Nanobody edits at the surface of a 5-formyltetrahydrofolate cyclo-ligase

The target is 5-formyltetrahydrofolate cyclo-ligase from Candidatus Gottesmanbacteria, an enzyme of folate metabolism; the sequence shown may be one domain of it.

Target sequence: MTKNMIRRQMIARRKTISPSEKQRLDQAIHNNLLDRPEWRRAKTICIYVSLLQEVDTRSLISTSLQQQKSIIVPEKRHEETHITDVDLFIVPGIAFDPKGYRLGWGKGYYDRLLTGVKAIKIGLAYSFQIVPRLPHKKYDIPMDIVITEAGIVIPAEEPGSSQDKTWIPDQVRNDKKTT

The binder is a nanobody of 126 residues, numbered sequentially along its chain rather than by an antibody scheme.

Starting nanobody: EVQLVESGGGLVQPGGSLRLSCAASGRTSNINVMAWFRQAPGQEREFVAGIFISYGFALYADSVRGRFTNSRDNSKNTLYLQMNSLRAEDTAVYYCAAIKGNIVVVNNPGKGYDYWGQGTLVTVSS

Structures and outcomes alike are computed, not measured: each verdict reflects how favorably a model rates the interface, and real binding is unknown. The target's site combines a helix face (Arg58, Ile61, Ser62, Leu65, Gln66), a strand (Ser70 to Pro74) and loops that carry charged residues such as Glu75, Arg77 and Asp85. Each mutant below is built on the current lead, at first the starting nanobody, and compared with it. A mutant that is predicted to be better becomes the new lead; otherwise its edits are dropped.

1. Should Ile103→His, in CDR3, be avoided? In the lead, Ile103 only grazes the target's Ile72. Prediction: not necessarily; it's neutral, and the lead stays. His103 hydrogen-bonds to the backbone of Thr81 and packs against Thr81 and Ile83. Elsewhere, the binder's Ser54 and Tyr55 gain hydrogen bonds to Glu75 and to the backbone of Pro74. The contacts don't explain why these additions bring no gain.

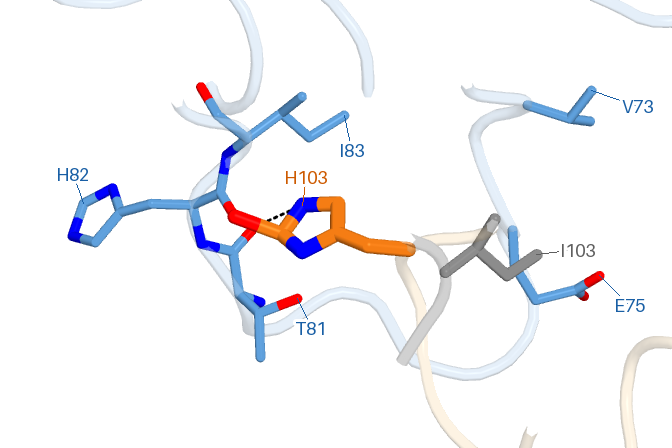
Ile103→His, with the old side chain in gray, the new one in orange, and the target's Val73, Glu75, Thr81, His82 and Ile83 in blue. The close-ups each come from a single predicted structure, whose polar contacts are dashed; the discussion ignores those that don't recur across predictions.

2. I'm planning to introduce Ser54→Tyr (CDR2) with Asn108→Gln (CDR3). What happens to binding? Ser54 lightly brushes Glu75 and Arg77, and Asn108 has no steady contact. Prediction: binding increases, and this mutant becomes the current lead. Tyr54 makes only light contact with Arg77, Gln108 hydrogen-bonds to Ser70, and the unedited Tyr55 now reaches Leu51. Glutamine's longer side chain may help it reach the target, but the two edits can't be credited separately.

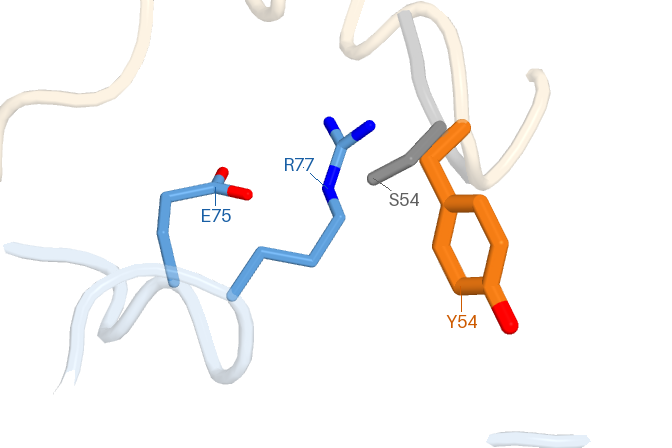
Ser54→Tyr beside the target's Glu75 and Arg77.

3. Would Ile103→Phe with Asn107→Thr, both in CDR3, be a gain or a loss for binding to the target? Ile103 now packs on Ile72, Pro74, Thr81 and Ile83. Asn107 packs on Leu65 and Ile71, and its side chain hydrogen-bonds to the backbone of Lys69 and Ile71. Prediction: a loss; the lead stays. Phe103 swaps Ile72 for Leu113, while Thr107 keeps only Leu65. Losing asparagine's hydrogen bonds is a likely cost, though the pair doesn't isolate it.

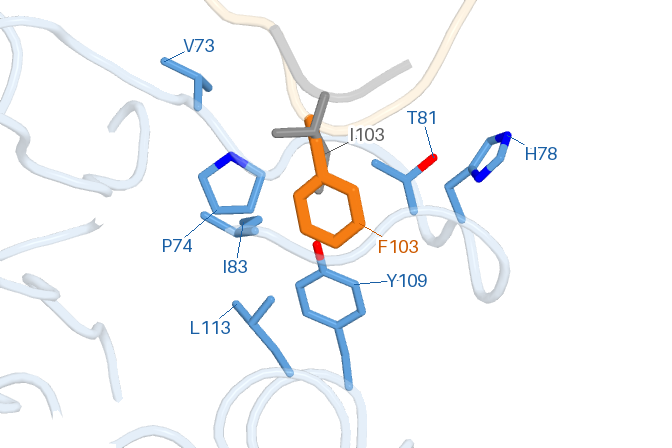
Ile103→Phe among the target's Val73, Pro74, His78, Thr81, Ile83, Tyr109 and Leu113.

4. Should Gly56→Ser (CDR2) with Asn107→Lys (CDR3) be avoided? Gly56 barely meets Arg58; Asn107 makes the contacts just described. Prediction: yes, binding drops, and the lead is unchanged. Ser56 still barely meets Arg58, but Lys107 packs on Gln68 instead, and the binder's Phe47 and Val105 lose their packing on Leu65, Ser70 and Ile72. Lysine's longer, charged side chain probably can't stand in for asparagine's compact amide.

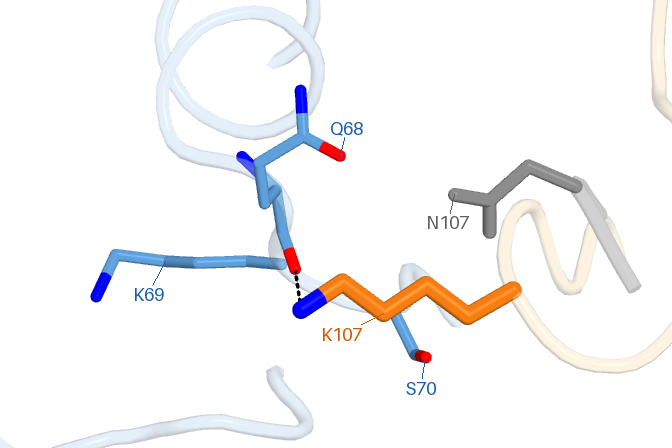
Asn107→Lys near the target's Gln68, Lys69 and Ser70, with the old binder laid onto the new pose.

5. I'm planning to introduce Val104→Ile, Val106→Ile and Asn107→Thr, all in CDR3. What happens to binding? Val104 lightly touches Ile71, Ile72 and Val73, Val106 shares a backbone-to-backbone hydrogen bond with Ile71, and Asn107 is as before. Prediction: binding decreases; the lead stays. Ile104 gains backbone hydrogen bonds with Ile72 and Val73, and Asn102 gains one to the backbone of His78. Yet Ile106 loses its bond with Ile71, and Thr107 again keeps only Leu65. The lost hydrogen bonds may outweigh the new ones, but three edits share the result.

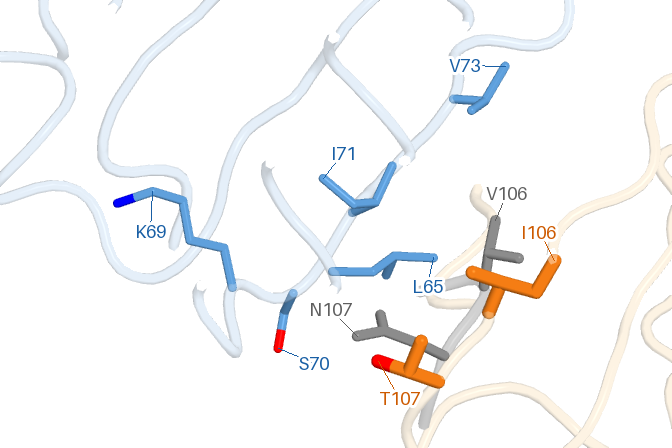
Asn107→Thr and Val106→Ile beside the target's Leu65, Lys69, Ser70, Ile71 and Val73.

6. Would Tyr55→Glu with Leu59→Tyr, both in CDR2, be a gain or a loss for binding to the target? Tyr55 packs on Val49 and Leu51; Leu59 packs on Ile61, Ser62 and Leu65. Prediction: a loss, so the lead stays. Glu55 keeps Val49 and its backbone hydrogen-bonds to Arg58, but Leu51 is abandoned. Tyr59 retains only Leu65. New contacts from Asn32, Phe52 and Val106 don't rescue the mutant, perhaps because nonpolar contact shrinks at both edited positions.

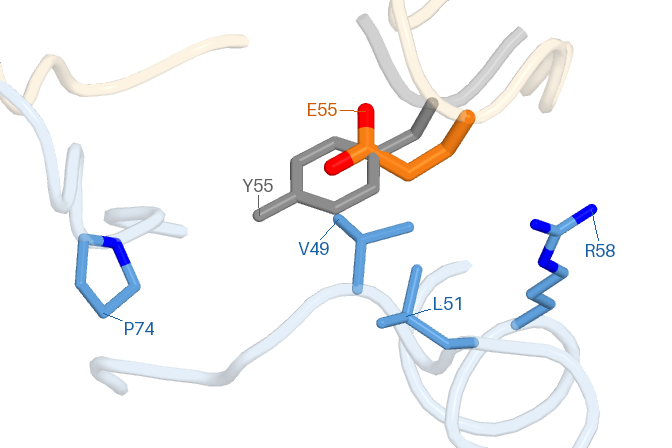
Tyr55→Glu beside the target's Val49, Leu51, Arg58 and Pro74.

7. Should Tyr55→Leu (CDR2) with Gly101→Ser (CDR3) be avoided? Tyr55 covers Val49 and Leu51, while Gly101 barely meets His78. Prediction: yes, binding drops, and the lead is kept. Leu55 holds Val49 but not Leu51, Ser101 adds only a light touch on Glu80, and the unedited Leu59 loses Ser62. Leucine is greasy but smaller than tyrosine, which may explain the lost reach; the serine's share is unknown.

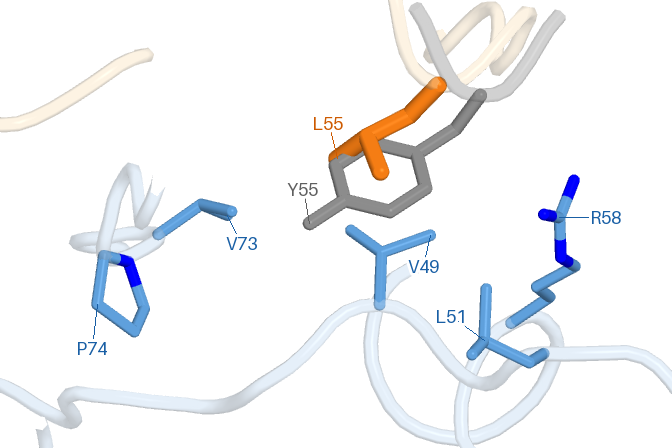
Tyr55→Leu beside the target's Val49, Leu51, Arg58, Val73 and Pro74.

8. I'm planning to introduce Phe52→His with Leu59→Phe, both in CDR2. What happens to binding? Phe52 packs on Val73, and Leu59 on Ile61, Ser62 and Leu65. Prediction: binding decreases; the lead stays. His52 still packs on Val73, but Phe59 keeps only Leu65, though Val106 gains packing on Ile71. An aromatic ring at 59 may fit this patch less well than leucine's compact side chain, but the histidine may also contribute.

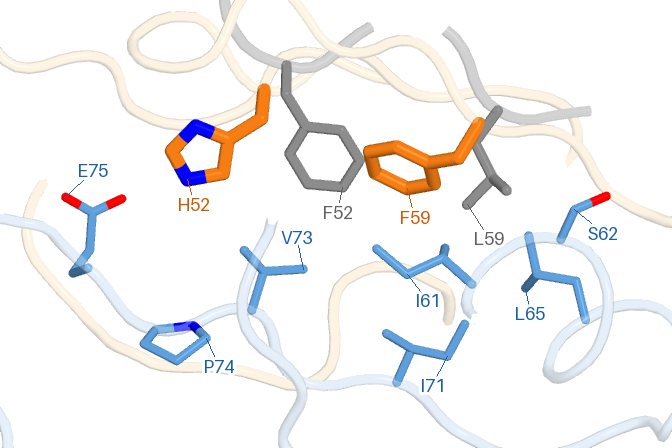
Leu59→Phe and Phe52→His beside the target's Ile61, Ser62, Leu65, Ile71, Val73, Pro74 and Glu75.

9. Would Phe57→Arg with Leu59→Trp, both in CDR2, be a gain or a loss for binding to the target? Phe57 packs on Val49, Arg58 and Ile61, next to Leu59's patch. Prediction: a large loss; the lead stays. The model settles on no reliable pose, so there are no new contacts to read. Arginine would bring positive charge close to the target's own Arg58, a plausible problem, but the tryptophan can't be ruled out.

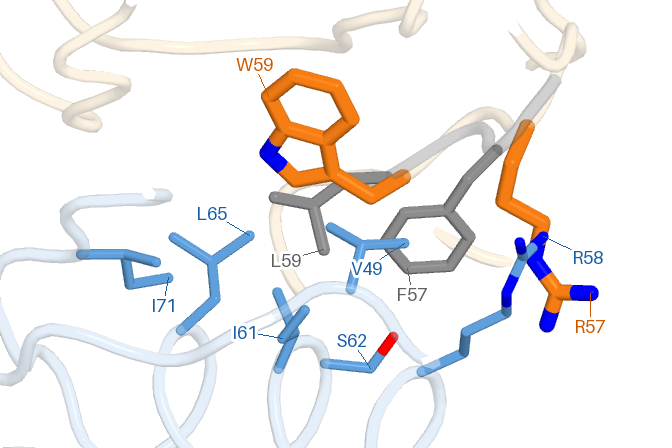
Phe57→Arg and Leu59→Trp, with the variant laid onto the earlier design's pose, near the target's Val49, Arg58, Ile61, Ser62, Leu65 and Ile71.

10. Should Phe57→Val, on its own, be avoided? Phe57 has the same three neighbors: Val49, Arg58 and Ile61. Prediction: yes, binding drops sharply, and the lead stays. Again the modelled pose is unreliable. With only one edit, the loss belongs to position 57: valine is nonpolar too, so what is missing is probably phenylalanine's size and aromatic ring.

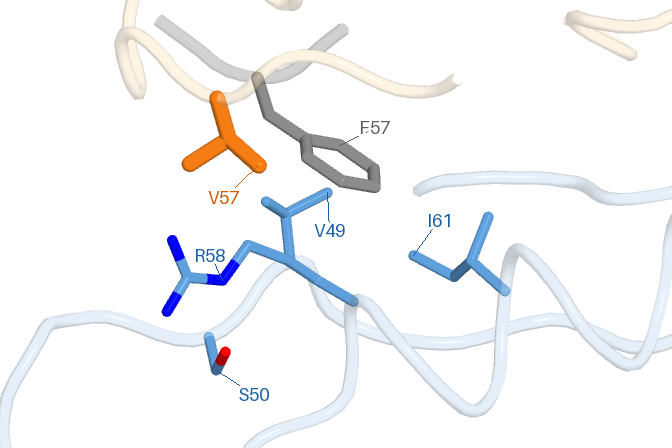
Phe57→Val beside the target's Val49, Ser50, Arg58 and Ile61.

11. I'm planning to introduce Asn102→Pro, Val104→Ile and Val105→Arg, all in CDR3. What happens to binding? Asn102 grazes Glu75 and His78, Val104 lightly touches Ile71, Ile72 and Val73, and Val105 packs on Ser70 and Ile72. Prediction: binding increases greatly, and this mutant becomes the current lead. Pro102 packs on His78 and shares a backbone hydrogen bond with Glu75. Ile104 does both with Val73, and Arg105 keeps Ile72 while forming a salt bridge with Asp85. Gln108 trades its hydrogen bond to Ser70 for packing. Pairing opposite charges at Asp85 is a likely contributor, but the three edits share the credit.

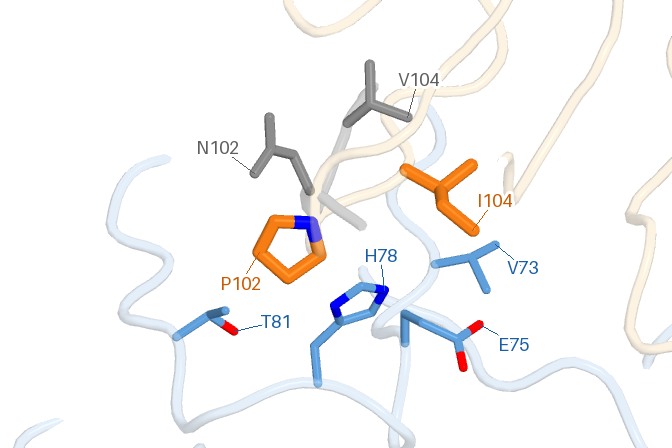
Asn102→Pro and Val104→Ile beside the target's Val73, Glu75, His78 and Thr81.

12. Would Tyr54→His, Phe57→Pro (both CDR2) and Arg105→Lys (CDR3) be a gain or a loss for binding to the target? Tyr54 now packs on Arg77, Phe57 holds its usual three neighbors, and Arg105 pairs with Asp85. Prediction: a large loss; the lead stays. No dependable pose emerges. Losing the ring at 57 is a reasonable suspect given the valine mutant, but the other two edits remain untested alone.

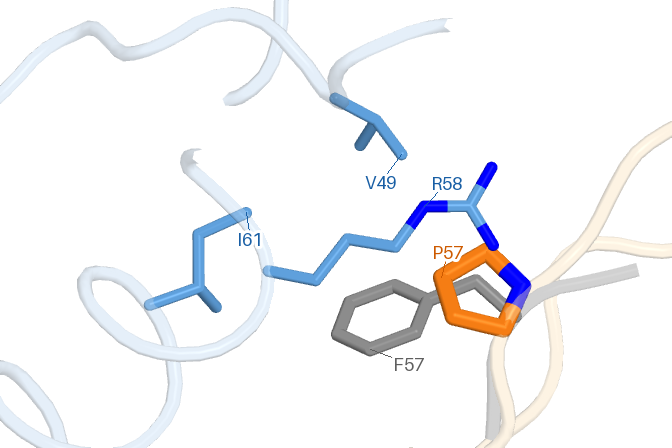
Phe57→Pro, with the variant laid onto the earlier design's pose, near the target's Val49, Arg58 and Ile61.

13. Should Asn107→Thr, now alone, be avoided? Asn107 packs on Leu65, and its side chain hydrogen-bonds to the backbone of Lys69 and Ile71. Prediction: yes, binding drops sharply, and the lead stays. Thr107 keeps Leu65 but neither hydrogen bond, and Ile103 loses Thr81. Threonine is polar but lacks asparagine's amide, which probably accounts for much of the loss.

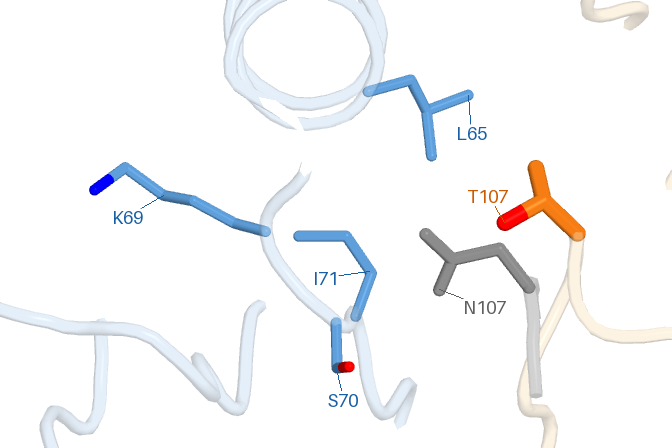
Asn107→Thr beside the target's Leu65, Lys69, Ser70 and Ile71.

14. I'm planning to introduce Tyr55→Ser with Phe57→Leu, both in CDR2. What happens to binding? Tyr55 packs on Val49 and Leu51; Phe57 on Val49, Arg58 and Ile61. Prediction: binding decreases greatly, and the lead stays. Ser55 loses both packing contacts, leaving a backbone hydrogen bond to Arg58, while Leu57 still touches all three old neighbors. Two aromatic rings are gone, a likely cost that can't be divided between them.

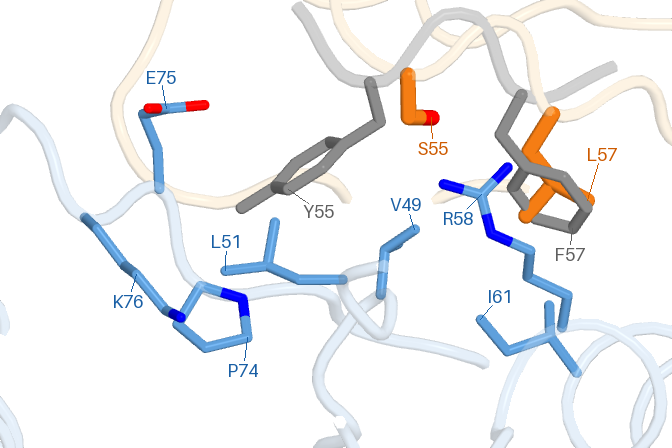
Phe57→Leu and Tyr55→Ser beside the target's Val49, Leu51, Arg58, Ile61, Pro74, Glu75 and Lys76.

15. Would Phe57→Asn (CDR2), Ile103→Phe and Ile104→Pro (both CDR3) be a gain or a loss for binding to the target? Phe57 is as before, Ile103 packs on Thr81 and Ile83, and Ile104 bonds to and packs on Val73. Prediction: a large loss; the lead stays. Asn57 hydrogen-bonds to Arg58 but loses Ile61. Phe103 spreads over more residues, yet Pro104 loses its firm hold on Val73, and the Arg105–Asp85 salt bridge disappears. Losing that charge pair probably hurts, but no single edit can be blamed.

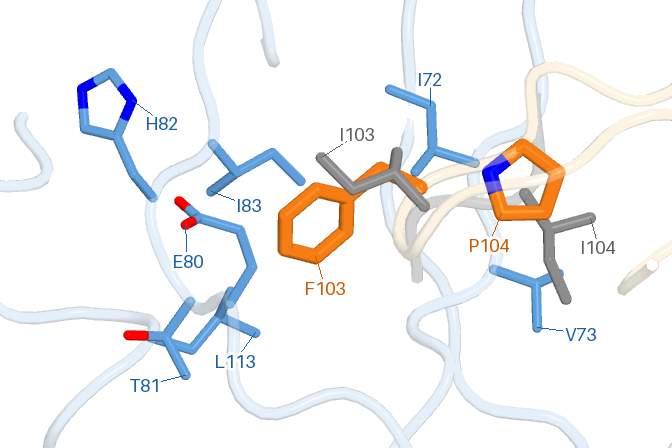
Ile103→Phe and Ile104→Pro beside the target's Ile72, Val73, Glu80, Thr81, His82, Ile83 and Leu113.

16. Should Ile103→Phe, by itself, be avoided? Ile103 packs on Thr81 and Ile83. Prediction: not necessarily; it's neutral, and the lead stays. Phe103 also reaches Ile72, Pro74, His82 and Leu113, and Pro102 gains Glu80. Both side chains are nonpolar, so the position may simply tolerate either; why the wider contact adds nothing is unclear.

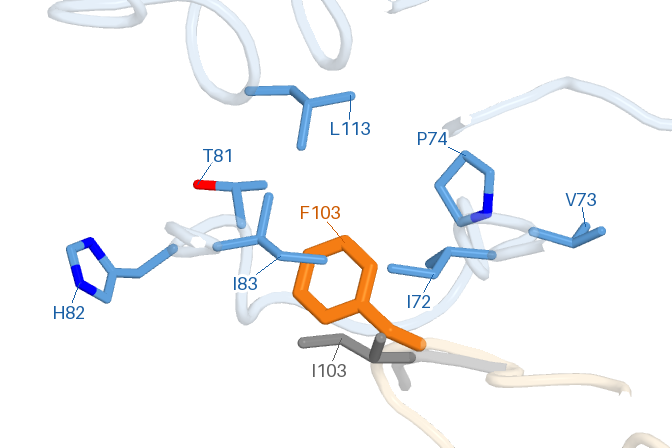
Ile103→Phe beside the target's Ile72, Val73, Pro74, Thr81, His82, Ile83 and Leu113.

17. I'm planning to introduce Asn107→Ser. What happens to binding? Asn107 still holds Leu65 and the backbone of Lys69 and Ile71. Prediction: binding decreases greatly, and the lead stays. Ser107 only skims Leu65, Lys69 and Ser70, and Val106 loses its packing on Ile71. Serine is polar but small and has no amide, so it probably can't replace asparagine's hydrogen bonds.

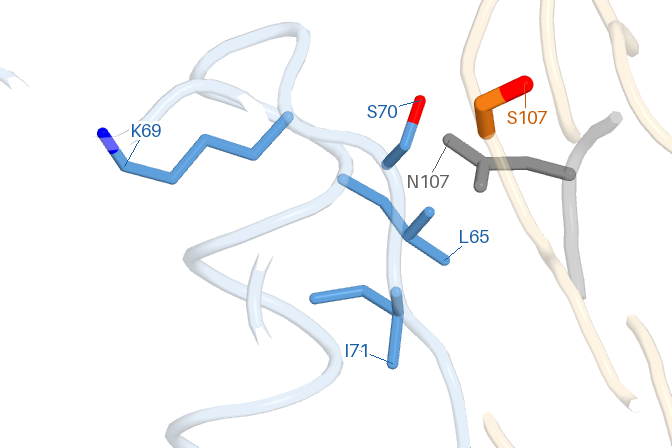
Asn107→Ser beside the target's Leu65, Lys69, Ser70 and Ile71.

18. Would Asn32→Asp, in CDR1, be a gain or a loss for binding to the target? Asn32 packs on Glu75 and hydrogen-bonds to Arg77. Prediction: a gain, and this mutant becomes the lead. Asp32 forms a salt bridge with Arg77 and a hydrogen bond to His78, while Ile103 gains Pro74. The new negative charge sits close to Glu75, which should be unfavorable, but its attraction to Arg77 probably outweighs that.

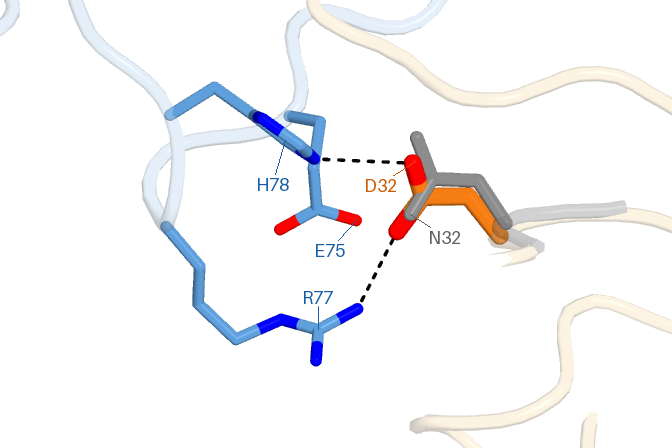
Asn32→Asp beside the target's Glu75, Arg77 and His78.

The last mutant is the overall best, predicted to be far better than the starting nanobody, with a confidently modelled interface. It carries Asn32→Asp, Ser54→Tyr, Asn102→Pro, Val104→Ile, Val105→Arg and Asn108→Gln.

Final nanobody: EVQLVESGGGLVQPGGSLRLSCAASGRTSNIDVMAWFRQAPGQEREFVAGIFIYYGFALYADSVRGRFTNSRDNSKNTLYLQMNSLRAEDTAVYYCAAIKGPIIRVNQPGKGYDYWGQGTLVTVSS

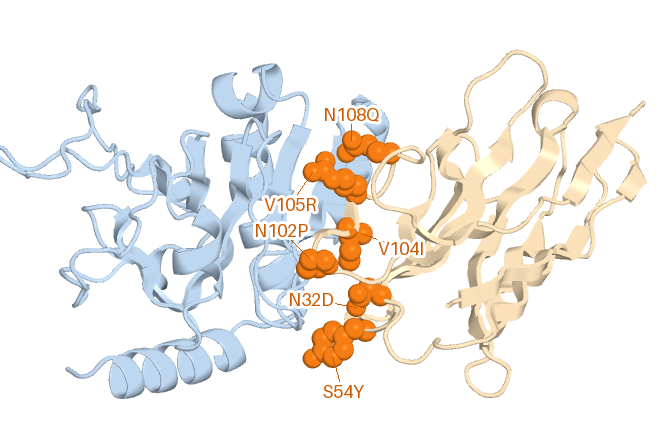
The whole final complex, with the target in pale blue, the binder in pale orange, and the side chains that differ from the start as orange spheres.

What does this target want from a binder? The predictions favor a large aromatic side chain at binder position 57, against Val49, Arg58 and Ile61: valine alone fails badly, and every mutant with another replacement there also does. They equally favor asparagine at 107, whose side chain reaches the backbone of Lys69 and Ile71; threonine and serine each fail alone, and lysine fares worse in a pair. Tyrosine at 55 and leucine at 59 look worth keeping, since every mutant that changes them does worse, but always alongside another edit. Charge should be matched: an acid at 32 faces Arg77, and arginine at 105 faces Asp85, though the arginine arrives with proline at 102 and isoleucine at 104, so their shares are unknown. Position 103 is forgiving, with histidine and phenylalanine each neutral alone. What to avoid is trimming the ring at 57, giving up the amide at 107, or counting contacts as if more always meant better.